Engineer: The target is a Planctomycetaceae carboxypeptidase regulatory-like domain-containing protein: MIHTLRCTILLTVTSLLAGCGSGDSVQLYQYSGTVTFEGQPVVYGQVEFLPDVEKGNDGPRGVAEIIDGKYDTSANGGRGFIGGAAILKITALKQRPPEVADETQEVPPVESICVAFPMEMSLEEKSTTIDLKIPVEADGYNGFKAQASSSRDP

The starting antibody Fv is: VH: QVQLQQSGAEVKKPGESLKISCEASGYTDDDLLLGWVRQMPGKGLEWMGIIFIEDGDTRYSPPFQGQVTITADRSITTAYLEWSSLKASDTAMYYCARVTFQLFGSFEGPWGQGTLVTVSS VL: DIQMTQSPDSLAVSLGERATINCESSQTLFQFVVRRDRLAWYQQKPGQPPKLLISWATNLESGVPDRFSGSGSGTSFTLTISSLQAEDVAVYYCQQGDDEIATFGQGTRLEIK

Predicted structure:
């Protein structure tokens, strides 16, 4: 027979283990591959791996140096990534920066293909080779001025 | 050479709206980037967000996304920080700062003098 | 996000003595393309806005007395005042400079012992 639905208010299971997992062995995967622009290896740069928080991902960033068209997060100074939805930020230079012997000096200018150019992708949750092809529209991109987008003066 | 002038102190009640300002002068390029920093009484500095004056594009720190609105008026090189409905917890000193645009990073300076906002119930 | 942790929360140092403030980040701040750490130090005196002292971890800003210095790399950084002066009473903040949103340490209060 038709009955008033009895709404049983039950136990709210709240996971209160905040801080559990902090500094834990977060599983990081290693990514490596080539980096090219217009078919040519990128001389020098870096790839940053950011979790795409808008797609529900979070966690520590990954990073790799680009040397002669190749990157490897497991190489010296690099850091692996958790995988999943990511925004890669690619900085690609036209030449290696000169060594600066005096750390009090300003950083010398270096011509770039792009600075912090974002590439969205989904990374497999395993160590993987991924070749990166910088699109032609990235030429001249500067992440610090990206939204200033070439509003050429009239 | 760049100078930042902020609007005066405000005393408000919870639920009221507020818009405070930061006007830049003495600059000559079109890449002006301004940021807002909150400092609650007796607390440290909290980065709230930045705005590119030229096109009005913004970036918010996650705790402030959706909690405040940063806008700009390019014609007078002014950034704004807005609340649609103030809370007592919004009581703080608010600084603006120029973010110096550099290859691969940025630094803050100069800073405005600060705008004290007091919200009391 | 990158967490910035300063130590100590406060310290008292006698005039003319060395003061040392430490800052740790949860992730490396080193930028391969500039060979520098994206870390800054700020001084905030009572009733005043913050003032940039040091950029790129070690670069002393113009007009800052040379008793101030920055050191460290990667995730661990230090601000040193070699001979404390009365006007150095302030709160000091480290800050990581991301290309999106920066993060400050919680601050270190420095007082005269």
């Amino acid at each position: 027979m038709i009955h008033t639905l009895r709404c049983t208010i039950l136990l709210t299971v709240t996971s209160l283990l905040a801080g559990c997992g902090s500094g834990d062995s977060v599983q990081l995967y290693q990514y490596s591959g080539t980096v090219t622009f217009e078919g040519q290896p990128v001389v020098y740069g870096q790839v940053e791996f950011l979790p795409d928080v808008e797609k529900g991902n979070d966690g520590p960033r990954g990073v790799a140096e680009i040397i002669d068209g190749k990157y490897d997060t497991s190489a010296n100074g690099g850091r692996g990534f958790i995988g999943g939805a990511a925004i890669l930020k690619i900085t690609a230079l036209k030449q290696r920066p000169p060594e600066v012997a005096d750390e009090t000096q300003e950083v010398p200018p270096v011509e770039s293909i792009c600075v912090a150019f974002p590439m969205e992708m989904s990374l497999e949750e395993k160590s993987t080779t991924i070749d990166l092809k910088i699109p032609v529209e990235a030429d001249g991109y500067n992440g610090f001025k990206a939204q200033a987008s070439s509003s050429r003066d009239p | 050479q760049v100078q930042l002038q902020q609007s005066g102190a405000e005393v408000k009640k919870p639920g009221e709206s507020l818009k405070i300002s930061c006007e830049a002068s003495g600059y000559t390029d079109d890449d002006l980037l301004l940021g807002w920093v909150r400092q609650m009484p007796g607390k440290g500095l909290e980065w709230m967000g930045i705005i590119f004056i030229e096109d009005g594009d913004t970036r918010y720190s996650p705790p402030f996304q959706g909690q405040v609105t940063i806008t700009a008026d390019r014609s007078i090189t002014t950034a704004y920080l807005e609340w649609s409905s103030l809370k007592a917890s919004d009581t703080a000193m608010y600084y603006c700062a120029r973010v110096t645009f550099q290859l691969f990073g940025s630094f803050e300076g100069p800073w405005g003098q600060g705008t004290l906002v007091t919200v009391s119930s | 996000d990158i967490q910035m942790t300063q130590s100590p929360d406060s310290l008292a140092v006698s005039l003319g003595e060395r003061a040392t403030i430490n800052c740790e980040s949860s992730q490396t701040l080193f930028q391969f393309v500039v060979r520098r750490d994206r870390l800054a130090w700020y001084q905030q005196k009572p009733g005043q806005p913050p003032k940039l002292l040091i950029s790129w971890a070690t670069n002393l800003e113009s007009g800052v007395p040379d008793r101030f210095s920055g050191s460290g790399s990667g995730t661990s950084f230090t601000l040193t005042i070699s001979s404390l002066q009365a006007e150095d009473v302030a709160v000091y903040y480290c800050q990581q400079g991301d290309d999106e949103i920066a993060t400050f340490g919680q601050g270190t209060r420095l007082e005269i012992k």

Where do they meet?

Analyst: Light CDR1 lies across target strands bearing Q46, V63 and E65. Acidic light CDR3 residues pair with target R61 and K89, and heavy-chain aromatics meet target F144. Numbering is sequential within each chain, and residues without a heavy or light label are the target's. All structures and binding effects here are inferred by computation, not observed.

Engineer: Is the heavy F101Y/light F32V candidate worse at binding than the start, our baseline?

Analyst: Yes, it's predicted to be far worse. Heavy F101, in CDR3, rests against N142 and F144, while light F32 covers Q46, V63, A64, E65 and G77. The candidate cannot be placed reliably, so its contacts offer no explanation.

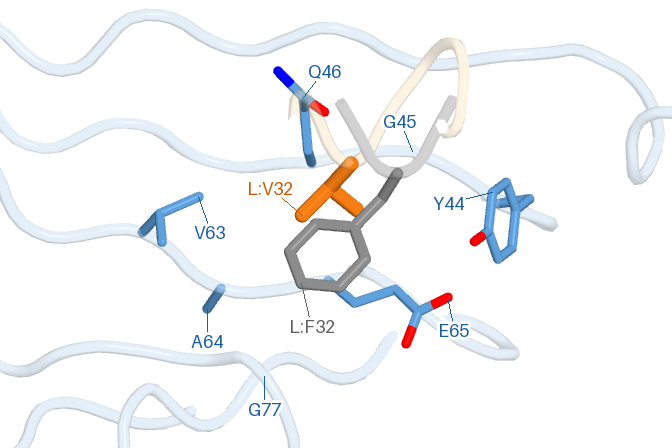
Light F32V overlaid on the earlier pose near Q46, V63 and E65, with the old side chain gray, the new orange and the target blue. In every panel, a dashed line is a polar contact in that particular model; only those that persist from model to model count as bonds in the text.

Engineer: Claim: heavy E54N/light F32I and the baseline bind about equally. True or false?

Analyst: False; predicted binding is far worse. Heavy 54, in CDR2, makes no lasting contact either way. Light I32 keeps only Q46 packing and loses the backbone hydrogen bonds as the pose shifts, which may explain the decline.

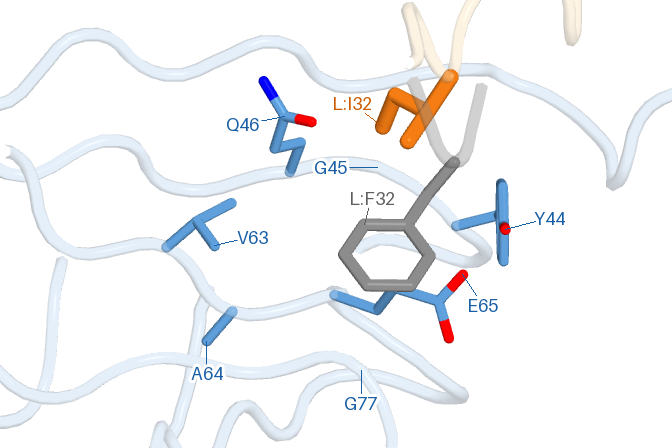
Light F32I beside Y44, Q46 and E65.

Engineer: With heavy I50V/light R36K, is binding tightened or loosened?

Analyst: Tightened, going by the prediction, so this becomes the baseline. In CDR2, heavy V50 meets F144, which isoleucine didn't steadily touch. In CDR1, light 36 gives up V100, while light I2 gains R61. The added packing may be responsible, but neither edit is isolated.

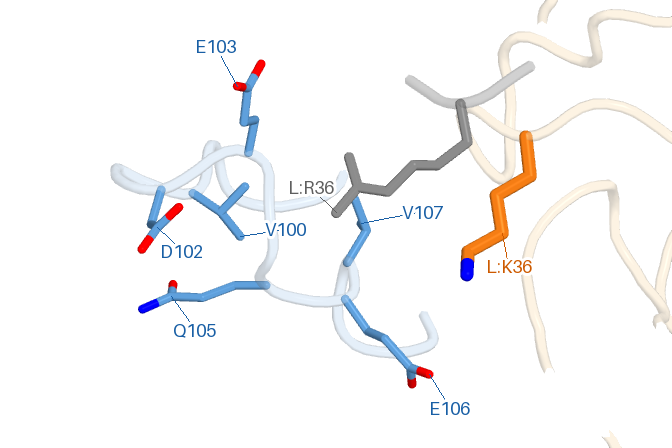
Light R36K near V100, E103 and Q105.

Engineer: Would heavy R59K/F101Y help or hurt the interaction?

Analyst: Hurt, as modelled. Both positions, in CDR2 and CDR3 respectively, still touch F144, so the contacts don't reveal why.

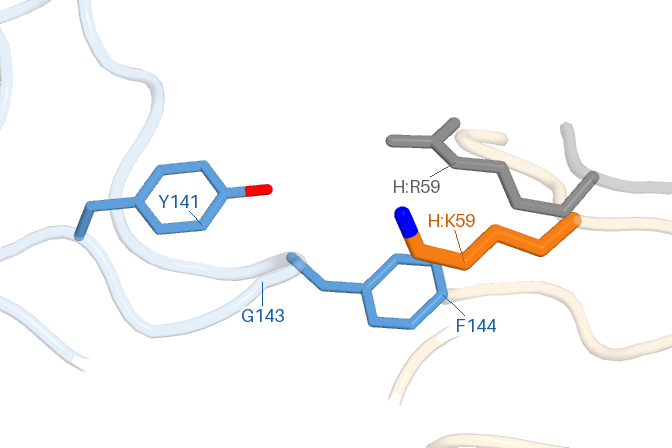
Heavy R59K beside Y141, G143 and F144.

Engineer: Judge light F32H/D99I: does binding drop?

Analyst: Yes, predicted binding drops sharply. The smaller, more polar histidine loses V63, A64 and G77. In CDR3, light 99 trades its K89 salt bridge and A116 contact for packing against G143 and F144. Either change could be costly.

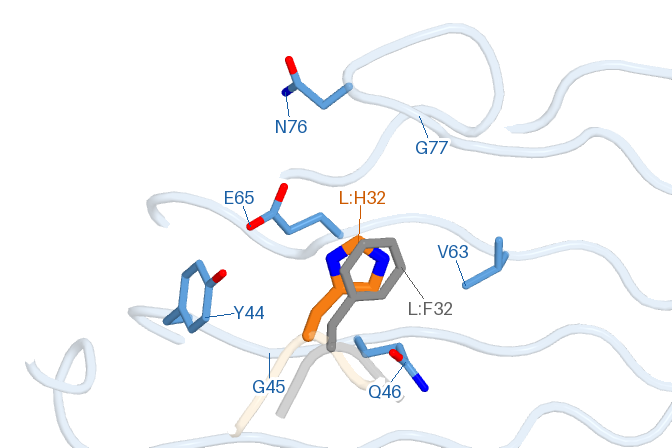
Light F32H near Q46, V63 and E65.

Engineer: Is heavy F52R/R59L worse at binding than the baseline?

Analyst: No, they're predicted to be comparable, and the baseline stays. Both CDR2 positions retain F144 in a shifted pose. Heavy R52 adds Q147 packing and a hydrogen bond to the K145 backbone, without evident net benefit.

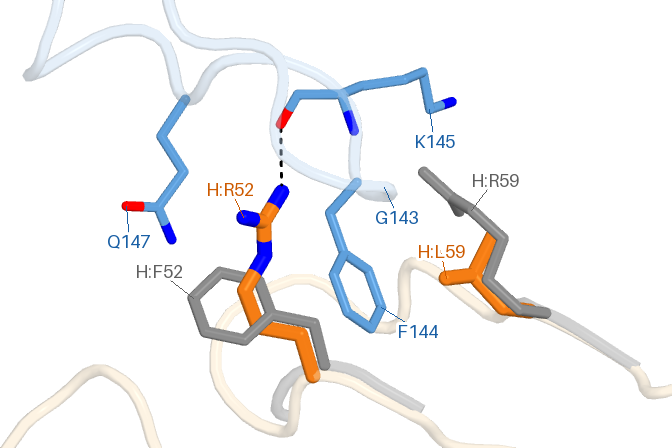
Heavy F52R/R59L near F144, K145 and Q147, with the old binder overlaid on the new pose.

Engineer: True or false: light Q27T/R35I binds about as well as the baseline?

Analyst: False; it's computed to bind worse. Within CDR1, isoleucine removes a positive charge near R96, but the shorter threonine loses P60 and the hydrogen bond to R61's backbone, and the pose moves. Lost reach may outweigh the relieved repulsion.

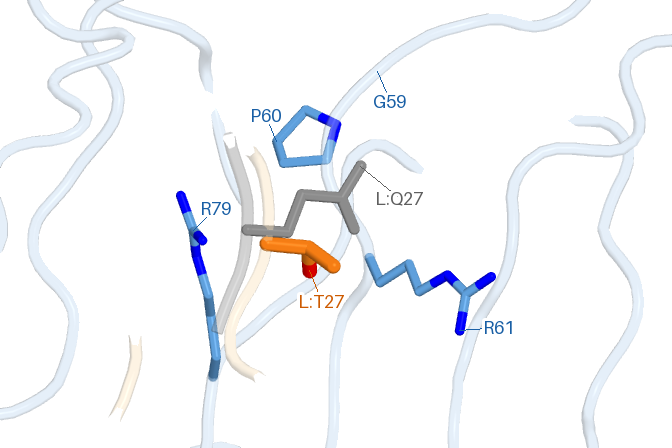
Light Q27T beside P60 and R61.

Engineer: Does heavy F101M/light F32Y tighten or loosen binding?

Analyst: It loosens it greatly in the prediction. Methionine retains F144. Tyrosine adds hydrogen bonds to the G77 and G78 backbone but stops packing against Q46. Accommodating its hydroxyl may cost more than those bonds repay.

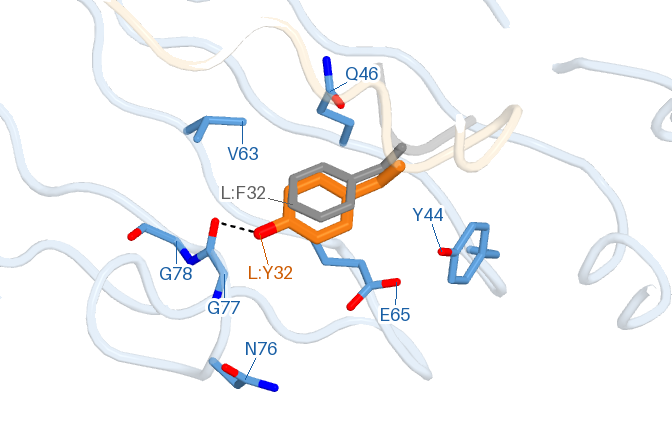
Light F32Y near Q46, G77 and G78.

Engineer: Would heavy F101L/light K36R help or hurt?

Analyst: Neither, really, as modelled, so the baseline stands. Leucine preserves hydrophobic contact with F144. Where lysine has no stable partner, arginine hydrogen-bonds to the E103 and Q105 backbone, yet the pair brings no overall gain.

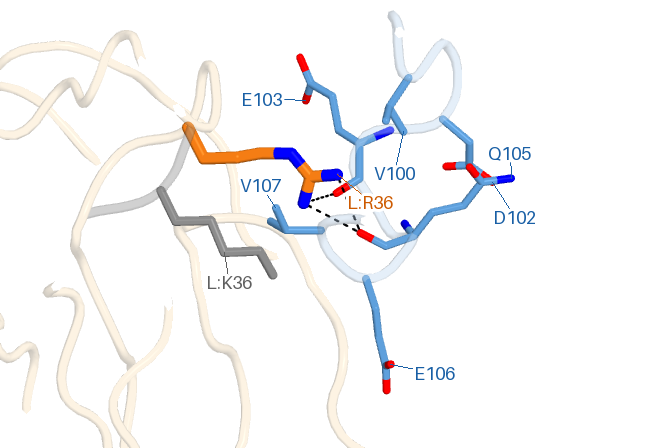
Light K36R beside E103 and Q105.

Engineer: Judge light K36D/R38L: does binding fall?

Analyst: Yes, computed binding falls steeply. Light 36 remains unengaged, while light 38, also in CDR1, loses its E48 salt bridge. The pose shifts, and heavy L33, F52 and D57 lose F144. Making this loop more negative probably suits the nearby acidic surface poorly.

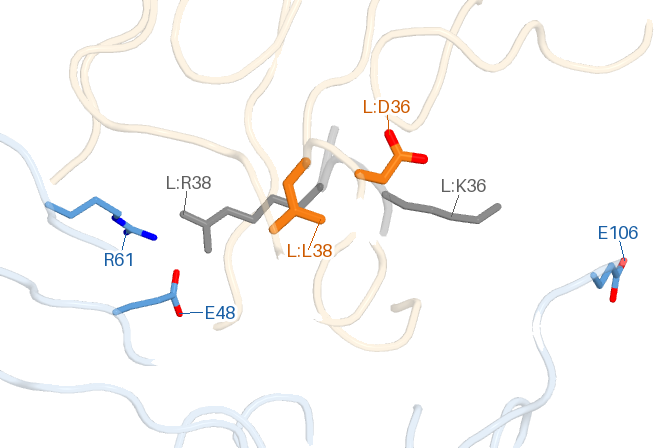
Light K36D/R38L near E48, R61 and E106.

Engineer: Is heavy D55W/light F32Y a worse binder than the baseline?

Analyst: Yes, far worse by prediction. Heavy 55, in CDR2, has no consistent partner before or after. Tyrosine swaps G77 packing for a hydrogen bond to its backbone. Both tyrosine candidates fare badly, suggesting the hydroxyl is unwelcome, though each carries another edit.

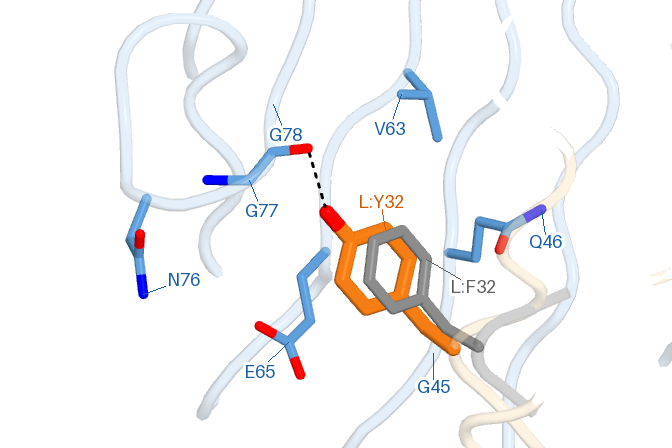
Light F32Y beside Q46, E65 and G77.

Engineer: Claim: light N59R/D98Y and the baseline bind about equally. True or false?

Analyst: False; it's predicted to bind better and becomes the baseline. In CDR2, light 59 goes from grazing E106 to a salt bridge, plausibly through arginine's length and charge. In CDR3, light 98 exchanges its R61 salt bridge for packing against E48. The shifted pose brings heavy F104 onto P108, P109 and V110, although light R38 loses its E48 bridge and light Q27 loses some contacts.

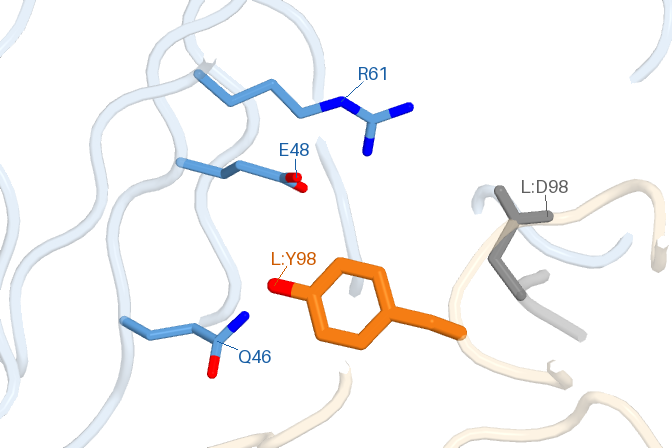
Light D98Y near Q46, E48 and R61, with the old binder overlaid on the new pose.

Engineer: With light V34F/D99Q, is binding tightened or loosened?

Analyst: Much loosened, the prediction suggests. Light 34, in CDR1, only brushes V107 either way. Light D99 now pairs with R61, and neutral glutamine keeps that contact without the salt bridge. Heavy F104 also leaves P108 through V110 as the pose moves. Both losses may contribute.

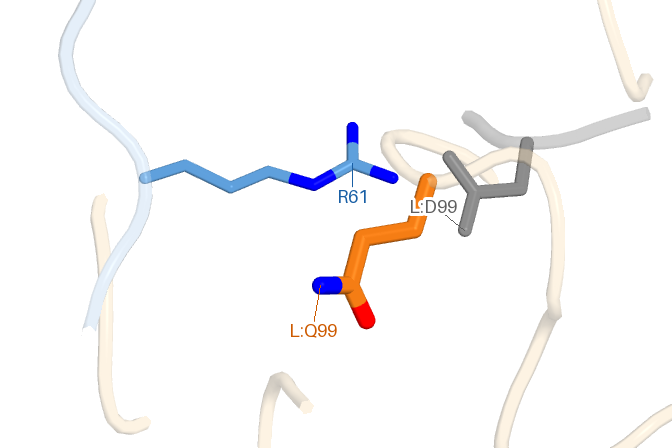
Light D99Q beside R61.

Engineer: Would heavy D57G/light K36R help or hurt?

Analyst: Help, as modelled, and both edits enter the baseline. Light K36 by now hydrogen-bonds to the E103 and Q105 backbone. Arginine, with more donors, adds D102's backbone and lies against E103 and V107. That may explain the gain, but heavy 57, in CDR2, could contribute as it goes from skimming K145 to skimming F144.

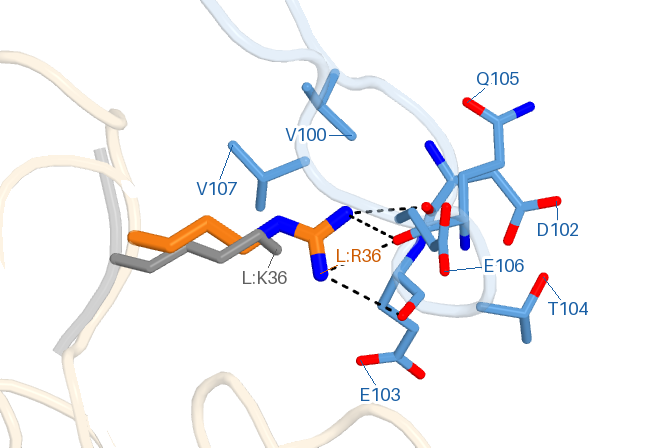
Light K36R near D102, E103, Q105 and V107.

Engineer: Judge light Q31M/F32I: does binding drop?

Analyst: No, predicted binding holds steady, and the baseline stays. Light 31 loses a marginal Q46 contact. Light I32 loses V63, A64 and the backbone hydrogen bond, but keeps Q46, E65 and G77, more than the earlier isoleucine does. The ring's importance apparently depends on the surrounding interface.

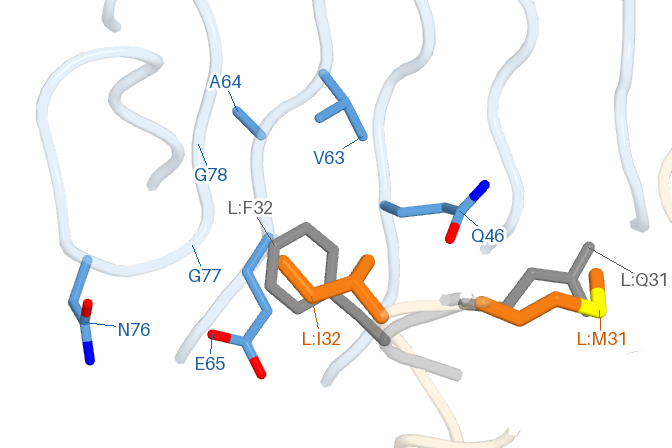
Light Q31M/F32I beside Q46, E65 and G77.

Engineer: Which design is best overall?

Analyst: The one carrying heavy I50V/D57G and light N59R/D98Y, with light R36 restored. It's predicted to bind far better than the start: VH: QVQLQQSGAEVKKPGESLKISCEASGYTDDDLLLGWVRQMPGKGLEWMGVIFIEDGGTRYSPPFQGQVTITADRSITTAYLEWSSLKASDTAMYYCARVTFQLFGSFEGPWGQGTLVTVSS VL: DIQMTQSPDSLAVSLGERATINCESSQTLFQFVVRRDRLAWYQQKPGQPPKLLISWATRLESGVPDRFSGSGSGTSFTLTISSLQAEDVAVYYCQQGYDEIATFGQGTRLEIK

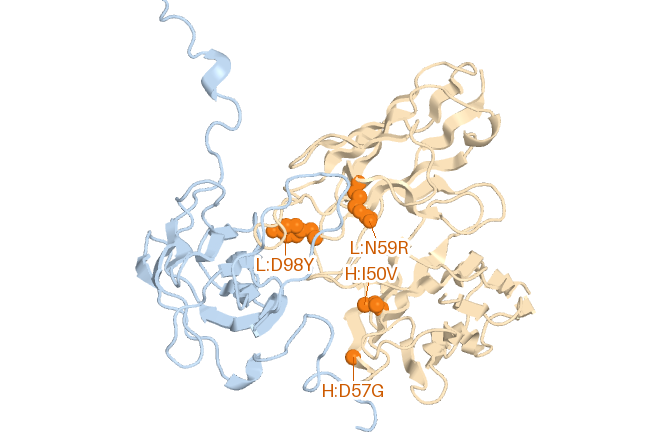
The final complex, with the target pale blue, the binder pale orange and side chains differing from the start as orange spheres.

Engineer: What does this target want from a binder?

Analyst: With edits paired, individual preferences remain inferences. The predictions favor hydrophobic cover around Q46 from light 32 and 33, with phenylalanine the safest choice at light 32. They also favor surrounding F144 with nonpolar heavy L33, V50 and F101.

Along the acidic D102 to E106 loop, they favor arginines at light 36 and 59. Light CDR3 appears best with tyrosine at 98 against E48, and acids at 99 and 100 for R61 and K89.

They argue against polar rings at light 32, neutralizing light D99, shortening light Q27, or stripping positive charge from light CDR1. Extra hydrogen bonds alone don't ensure better predicted binding.